# Mutating a minibinder against a Burkholderia phage portal protein

The target is a phage portal protein from Burkholderia, possibly just one domain of it.

Target sequence: MTALAFILKDDVPEALEERAQRAIVDGVPFVTYPGAPFAGEISERPDAIIEIVYQWPKAAEPRHALGDWLTANGITFTVIH

Starting binder sequence: HLSPDEERARRYRYLKAAEIIMGNDLVRLKRAYDASSSGRERARIQAKYNSVAARAEETIRQIAAL

Predicted complex (target, then binder):
């Protein structure tokens, strides 16, 4: 079972949003931000709050790469196991 | 709770999204290279292109391993 890391799209700095790229796969929208190690899934909650959802790797190296990127950009995240 | 098949499908979507975006980057970088008349600028664009292409190849390998 893979853990997930959730961020609020509103917490992403505008500088990253300006350079963000998007794709849709099987009807599911994704975003990549400059310097991020993985694509994130764009998810809209019923209350219209937009989240970006990342797979939270079990392997330490990629997990730390994602966590370090989020921290370096001041983005608060919640991990759900 | 995702079944193993559902987890694989989710992993595929994440990897495929990254591949699509990198493919678009490669097209854009090729166009920028072709439009540039500066040897220094062309070298910079080529280096970026090669970096993105290597990442795209790794992503393709990960998709194949699902």
């Amino acid at each position: 079972m893979t853990a997930l890391a959730f961020i609020l799209k509103d917490d992403v700095p505008e500088a990253l949003e300006e350079r963000a790229q998007r794709a849709i796969v099987d009807g599911v929208p994704f975003v990549t931000y400059p310097g991020a190690p993985f694509a994130g899934e764009i998810s809209e909650r019923p209350d219209a709050i937009i989240e970006i959802v990342y797979q939270w790797p079990k392997a330490a190296e990629p997990r730390h790469a994602l966590g370090d990127w989020l921290t370096a950009n001041g983005i608060t995240f919640t991990v759900i196991h | 709770h995702l079944s193993p098949d559902e987890e694989r499908a989710r992993r595929y979507r994440y990897l495929k999204a990254a591949e699509i975006i990198m493919g678009n980057d490669l097209v854009r970088l090729k166009r920028a290279y072709d439009a540039s008349s500066s040897g220094r600028e062309r070298a910079r664009i080529q280096a970026k292109y090669n970096s993105v292409a290597a990442r795209a190849e790794e992503t393709i390998r990960q998709i194949a391993a699902l």

Nothing here is measured at the bench: all structures and effects on binding are a model's predictions.

## 1. R55E

R55E, in the binder's second helix, probably leaves it binding less tightly, according to the model. The mutation reverses a positive charge, but neither version can be placed reliably on the target, so contacts cannot explain the loss. The starting design remains the baseline, the best design so far, on which each new mutant is built.

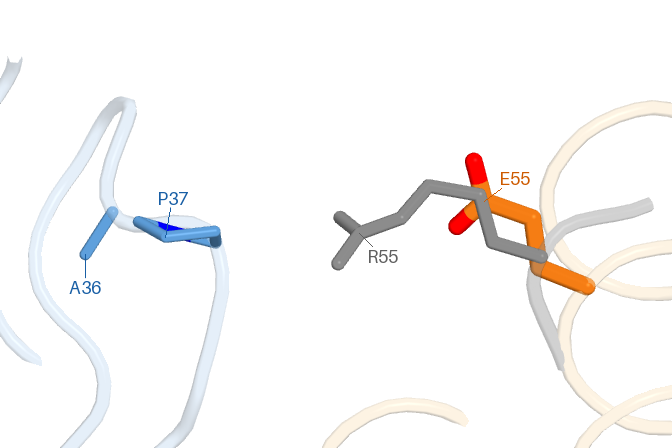
R55E near target A36 and P37, with the old side chain in gray, the new one in orange and target residues in blue. Each close-up shows one of several predicted models, with close polar atoms joined by dashes; the text follows the consensus of the predictions, so the two can differ.

## 2. E7Y+R13V

The E7Y+R13V pair is predicted to compromise affinity. Two charged residues in the first helix give way to an aromatic tyrosine and a short, branched valine. The binding geometry is still uncertain, and neither mutation can be blamed individually. Both are dropped.

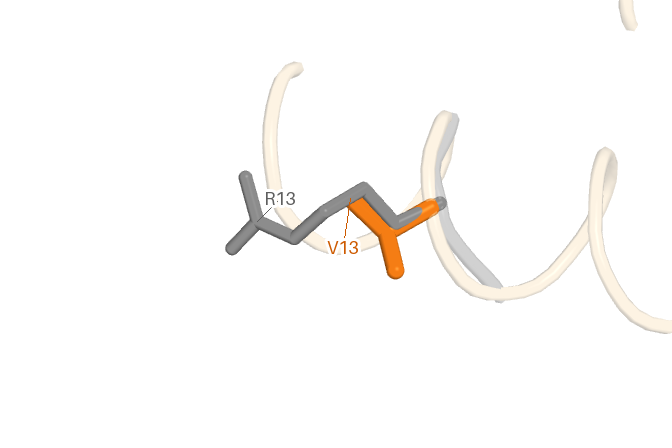
R13V, with the old binder overlaid on the new pose and no target residue near enough to draw.

## 3. Y12W

Against the baseline, Y12W likely ties on predicted binding. This first-helix position stays aromatic while its ring system grows. With no dependable model of either complex, it is unclear whether the ring meets the target at all, and Y12 stays.

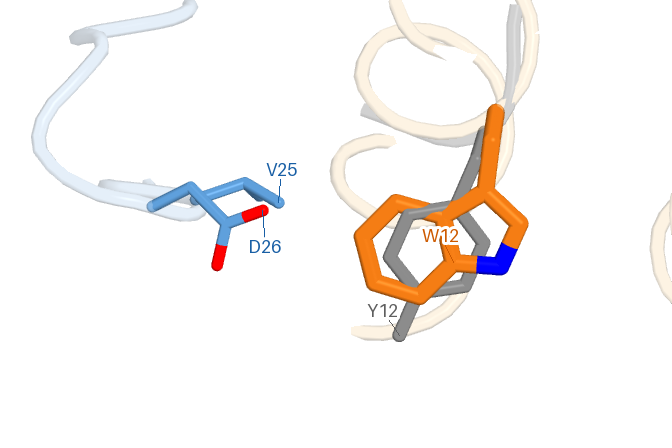
Y12W, shown with target V25 and D26.

## 4. H1N+Y14M

H1N+Y14M is expected to loosen the binder's hold. Asparagine replaces histidine in the N-terminal loop, and a flexible methionine replaces a rigid ring in the first helix. The binder's placement remains unresolved, leaving the cause open, and the pair is discarded.

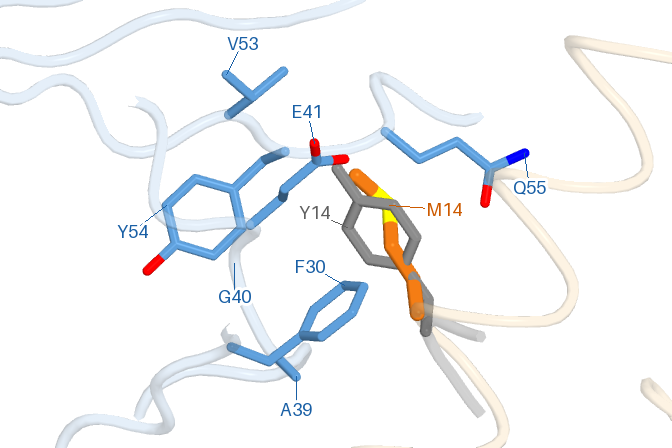
Y14M among target F30, A39, G40, E41 and V53 to Q55.

## 5. R55A

The R55A mutation lowers computed affinity and is not kept. Trimming this second-helix arginine is unfavorable, as reversing its charge is. That suggests its length or positive charge is useful, although no trustworthy structure shows how.

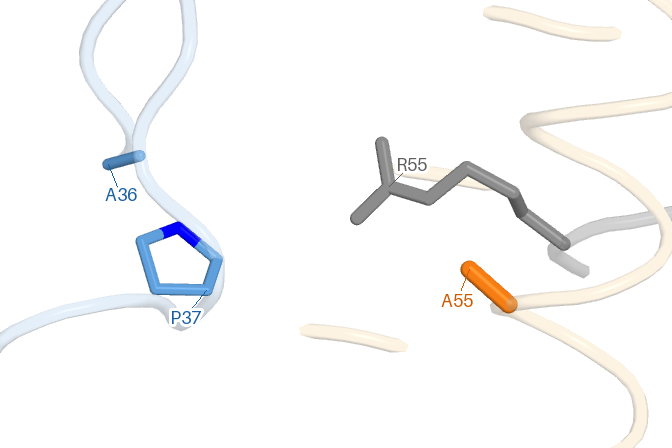
R55A, shown with target A36 and P37.

## 6. E7L

Compared with the baseline, E7L likely loses on modelled binding. Leucine generally suits a helix, but here it replaces an acid near the start of the first helix, where negative charge is often stabilizing. That is only a possible explanation, since neither design docks convincingly. E7 stays.

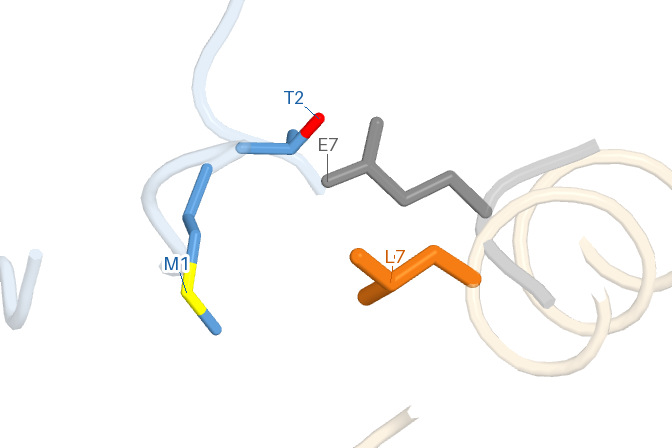
E7L near target M1 and T2.

## 7. Y14F+R28E

In the model, Y14F+R28E probably leaves the binder holding the target more tightly. Both mutations lie in the first helix, and the binder now takes up a well-defined position. Its F14, a tyrosine minus the hydroxyl, rests against target strand residues F30, G40, E41, V53, Y54 and Q55. Binder E28 makes no lasting contact.

It is tempting to credit the phenyl ring alone, but a charge reversal can act indirectly, and this mutant does not separate the two. Both enter the new baseline.

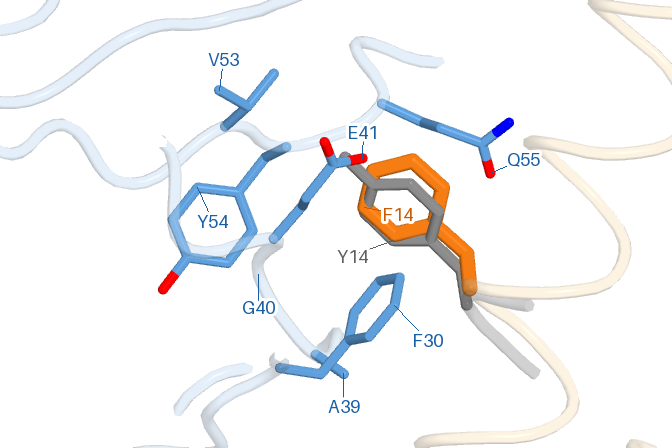
Y14F among target F30, A39, G40, E41 and V53 to Q55.

## 8. F14V

The F14V mutation severely compromises predicted affinity. Binder F14 spans a patch that includes target F30, G40 and V53, whereas the valine version has no reliable placement. Valine is probably too short to cover that surface, and its branching near the backbone is less suited to a helix. F14 is retained.

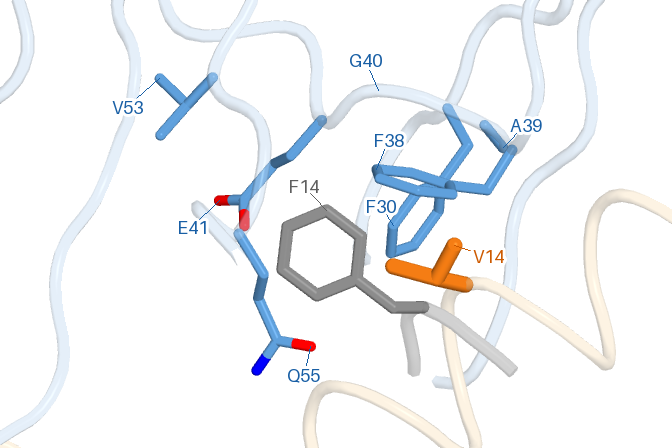
F14V with target F30, F38 to E41, V53 and Q55.

## 9. K16D

Against the baseline, K16D likely loses heavily on computed binding. In the first helix, K16 lies against target V25; with aspartate, the model no longer settles on a complex. Lysine's long hydrocarbon stem can cover a nonpolar neighbor, which a short acid does poorly. The reversed charge may also matter, and K16 stays.

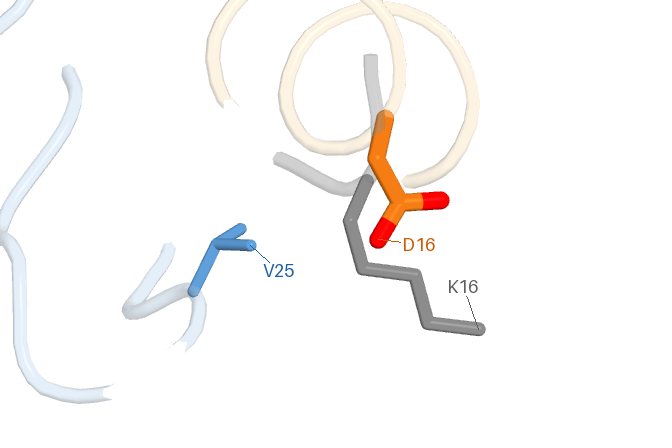
K16D beside target V25.

## 10. F14M

F14M is predicted to leave the binder less tightly bound. The ring's defined packing around target F30 and V53 gives way to an uncertain arrangement. The penalty is smaller than with valine, perhaps because methionine reaches farther, but hydrophobicity alone does not seem to replace a flat ring. The baseline is unchanged.

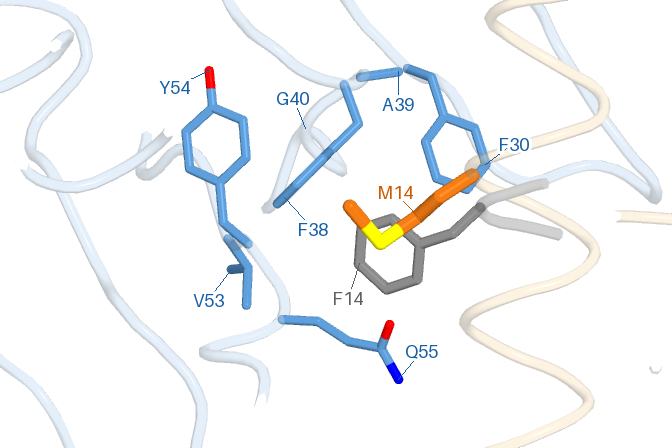
F14M with target F30, F38 to G40 and V53 to Q55.

## 11. R13Y

The R13Y mutation sharply reduces modelled affinity. From the first helix, R13 lies along target V25, V28 and F30, while the tyrosine mutant cannot be positioned with confidence. A flexible arginine may follow this nonpolar surface and keep its charge in water, a fit that a stiff ring could struggle to copy. R13 is kept.

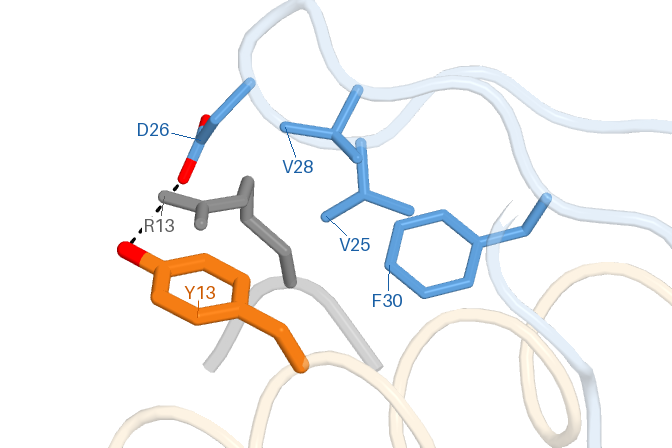
R13Y with target V25, D26, V28 and F30.

## 12. I21F

Against the baseline, I21F likely wins on predicted binding by a wide margin. In the first helix, isoleucine touches target Q21, R22, A23 and T32. Phenylalanine keeps those neighbors and also reaches target F30, V31 and A39, so the larger ring appears to cover surface that isoleucine leaves bare.

Other contacts form too: binder R13 meets target D26, binder F14 meets target A39, and binder N24 hydrogen-bonds to target Q21. The whole helix may be seated better. I21F joins the baseline.

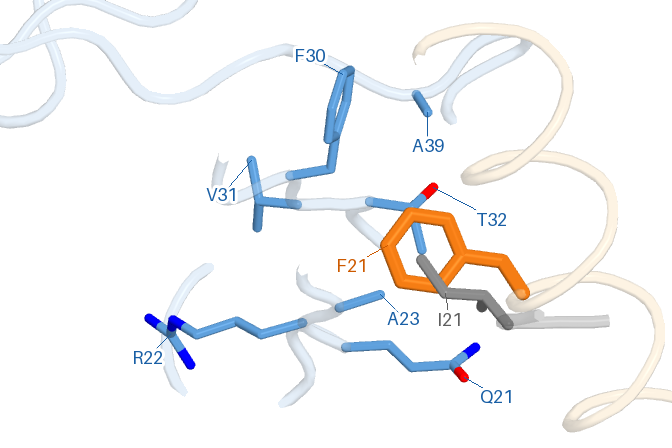
I21F with target Q21 to A23, F30 to T32 and A39.

## 13. E7Y+D25M

E7Y+D25M probably weakens binding, by the model's estimate. Near the start of the first helix, E7 only grazes target M1, whereas Y7 packs against target T2 and hydrogen-bonds to it. Farther along, replacing binder D25 removes a hydrogen bond to target Q21, and methionine finds no stable partner. The bond from binder N24 to target Q21 also disappears, as does the contact between binder F14 and target A39.

The losses around target Q21 plausibly outweigh the new contact, though neither mutation is tested alone. Both are dropped.

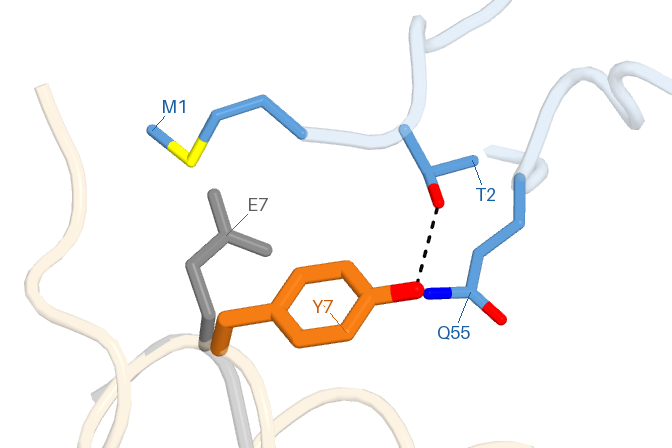
E7Y with target M1, T2 and Q55.

## 14. A17F

The A17F mutation is expected to cost a great deal of affinity. A17, on the first helix between binder F14 and F21, sits directly against target F30. With phenylalanine there, no convincing complex emerges. A methyl group probably fills the available space already, so a ring would push the helix away. A17 stays.

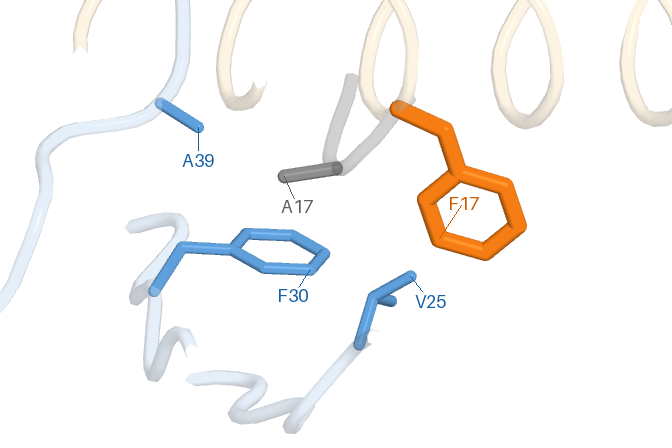
A17F with target V25, F30 and A39.

## 15. F14T

Relative to the baseline, F14T likely loses on computed binding. Threonine still touches target F30 but gives up the ring's contacts with A39, G40, E41, V53 and Q55, again suggesting that a small side chain cannot cover this patch. The binder does keep a defined position, perhaps because its F21 now helps anchor it. F14 is retained.

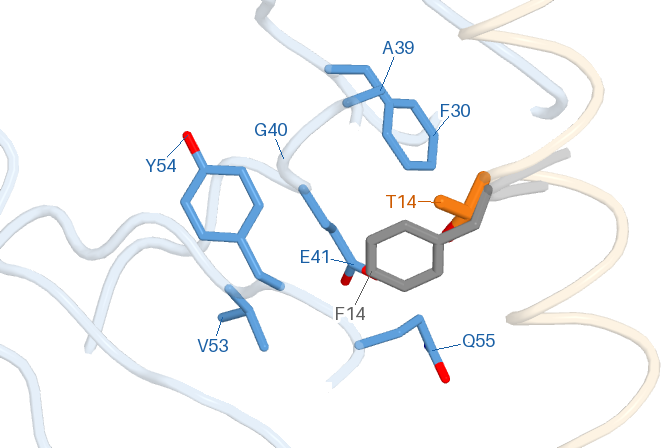
F14T among target F30, A39, G40, E41 and V53 to Q55.

## 16. F14Y+F21I

F14Y+F21I is predicted to leave the binder far less tightly bound. Both mutations restore starting residues. Binder Y14 covers much the same patch as phenylalanine, trading target A39 for Y54, and adds hydrogen bonds to target E41 and the backbone of V53. Binder I21 loses touch with target F30, V31 and A39.

Given mutant 12, losing F21 could explain much of the drop. Tyrosine's own effect is not isolated, but its hydrogen bonds do not rescue the pair. Notice also that this mutant differs from the start only by R28E yet has a defined placement, hinting that E28 helps indirectly. The baseline keeps both phenylalanines.

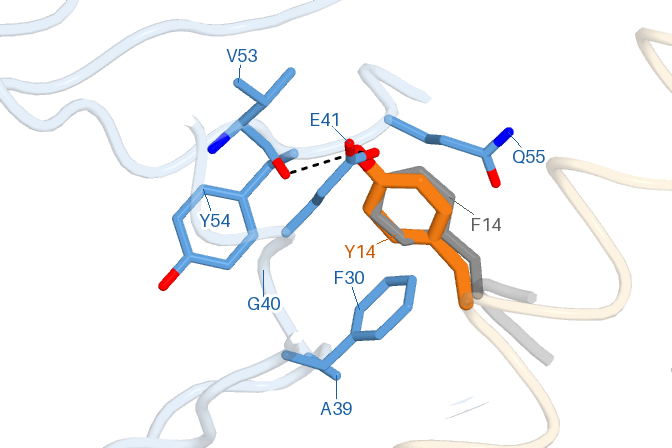
F14Y among target F30, A39, G40, E41 and V53 to Q55.

## 17. A32M

The A32M mutation leaves predicted affinity about where it is. Neither side chain, late in the first helix, makes persistent contact with the target, which may be why the extra bulk is tolerated. A hydrogen bond appears between binder R55 and the backbone of target P37, without a clear overall benefit. A32 stays.

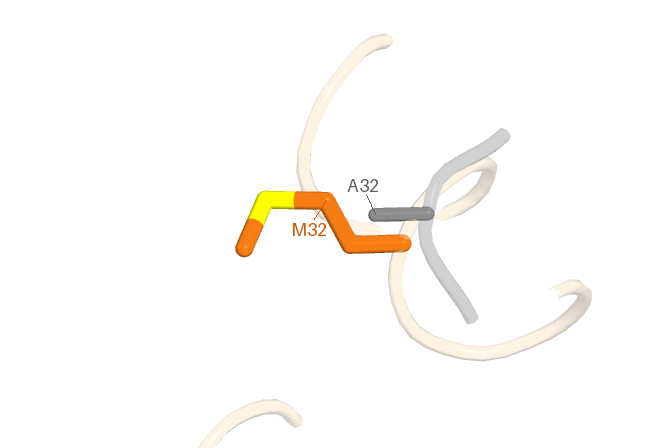
A32M, with no target residue close enough to be shown.

## 18. A18T

Against the baseline, A18T likely wins on modelled binding. Alanine at this first-helix position only brushes target A39, whereas threonine hydrogen-bonds to its backbone. Binder R55 also bonds to the backbone of target P37, while binder F14 loses its contact with target A39.

Because the R55 bond also appears in mutant 17 without a gain, the threonine's own bond is the likelier explanation: its hydroxyl offers a polar partner with little added bulk. A18T is carried forward.

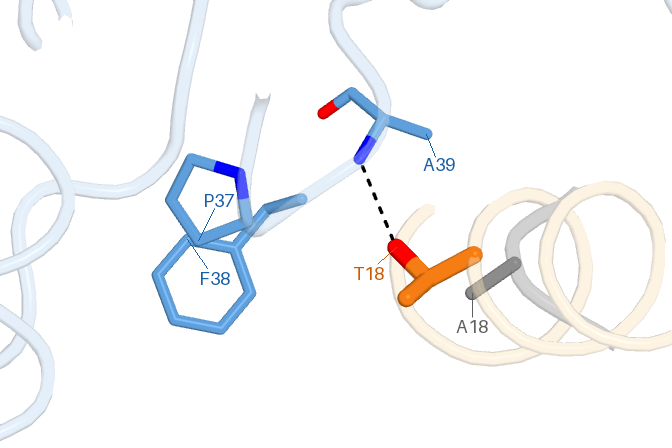
A18T with target P37, F38 and A39.

## The final design and what the target wants

The best design overall is mutant 18, which carries Y14F+A18T+I21F+R28E. It has a confidently modelled interface and is predicted to bind far better than the start.

Final binder sequence: HLSPDEERARRYRFLKATEIFMGNDLVELKRAYDASSSGRERARIQAKYNSVAARAEETIRQIAAL

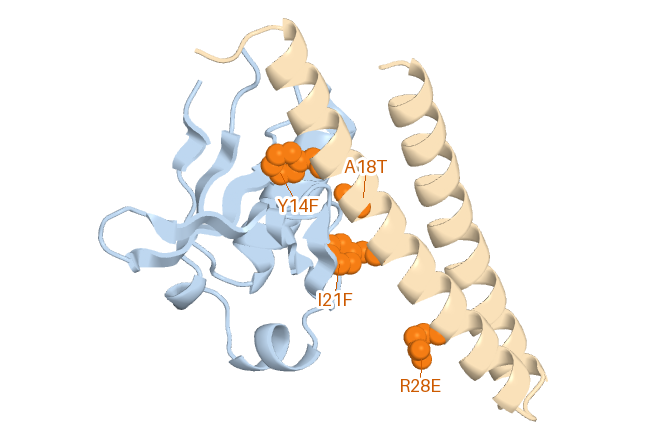
The whole final complex, with the target in pale blue, the binder in pale orange and side chains that differ from the start as orange spheres.

The predictions favor a helix laid against the target's strands, with two aromatic rings flanking a small residue over target F30. Binder F21 has the clearest support, reaching across target Q21 to A23 and F30 to T32. Binder F14 covers the patch around target G40 and V53, where valine, methionine and threonine all fare worse. Between the rings, position 17 favors alanine over a bulky phenylalanine.

Beside this core, the model prefers long, flexible, positively charged side chains at binder positions 13 and 16, both lying against target V25, and a small hydrogen-bonding residue at 18 for the backbone of target A39. Polar contacts complete the interface: binder R10 forms a salt bridge with target E41, R11 bonds to target Q55, N24 and D25 bond to target Q21, and R55 reaches the backbone of target P37. Most of these polar contacts are not tested individually, and the role of binder E28 remains unexplained.

The predictions argue against shrinking either ring, crowding position 17, putting tyrosine at 13 or aspartate at 16, and replacing R55 with alanine or glutamate. More tentatively, they favor keeping the polar partners of target Q21, and adding new hydrogen bonds only where the aromatic packing is largely preserved.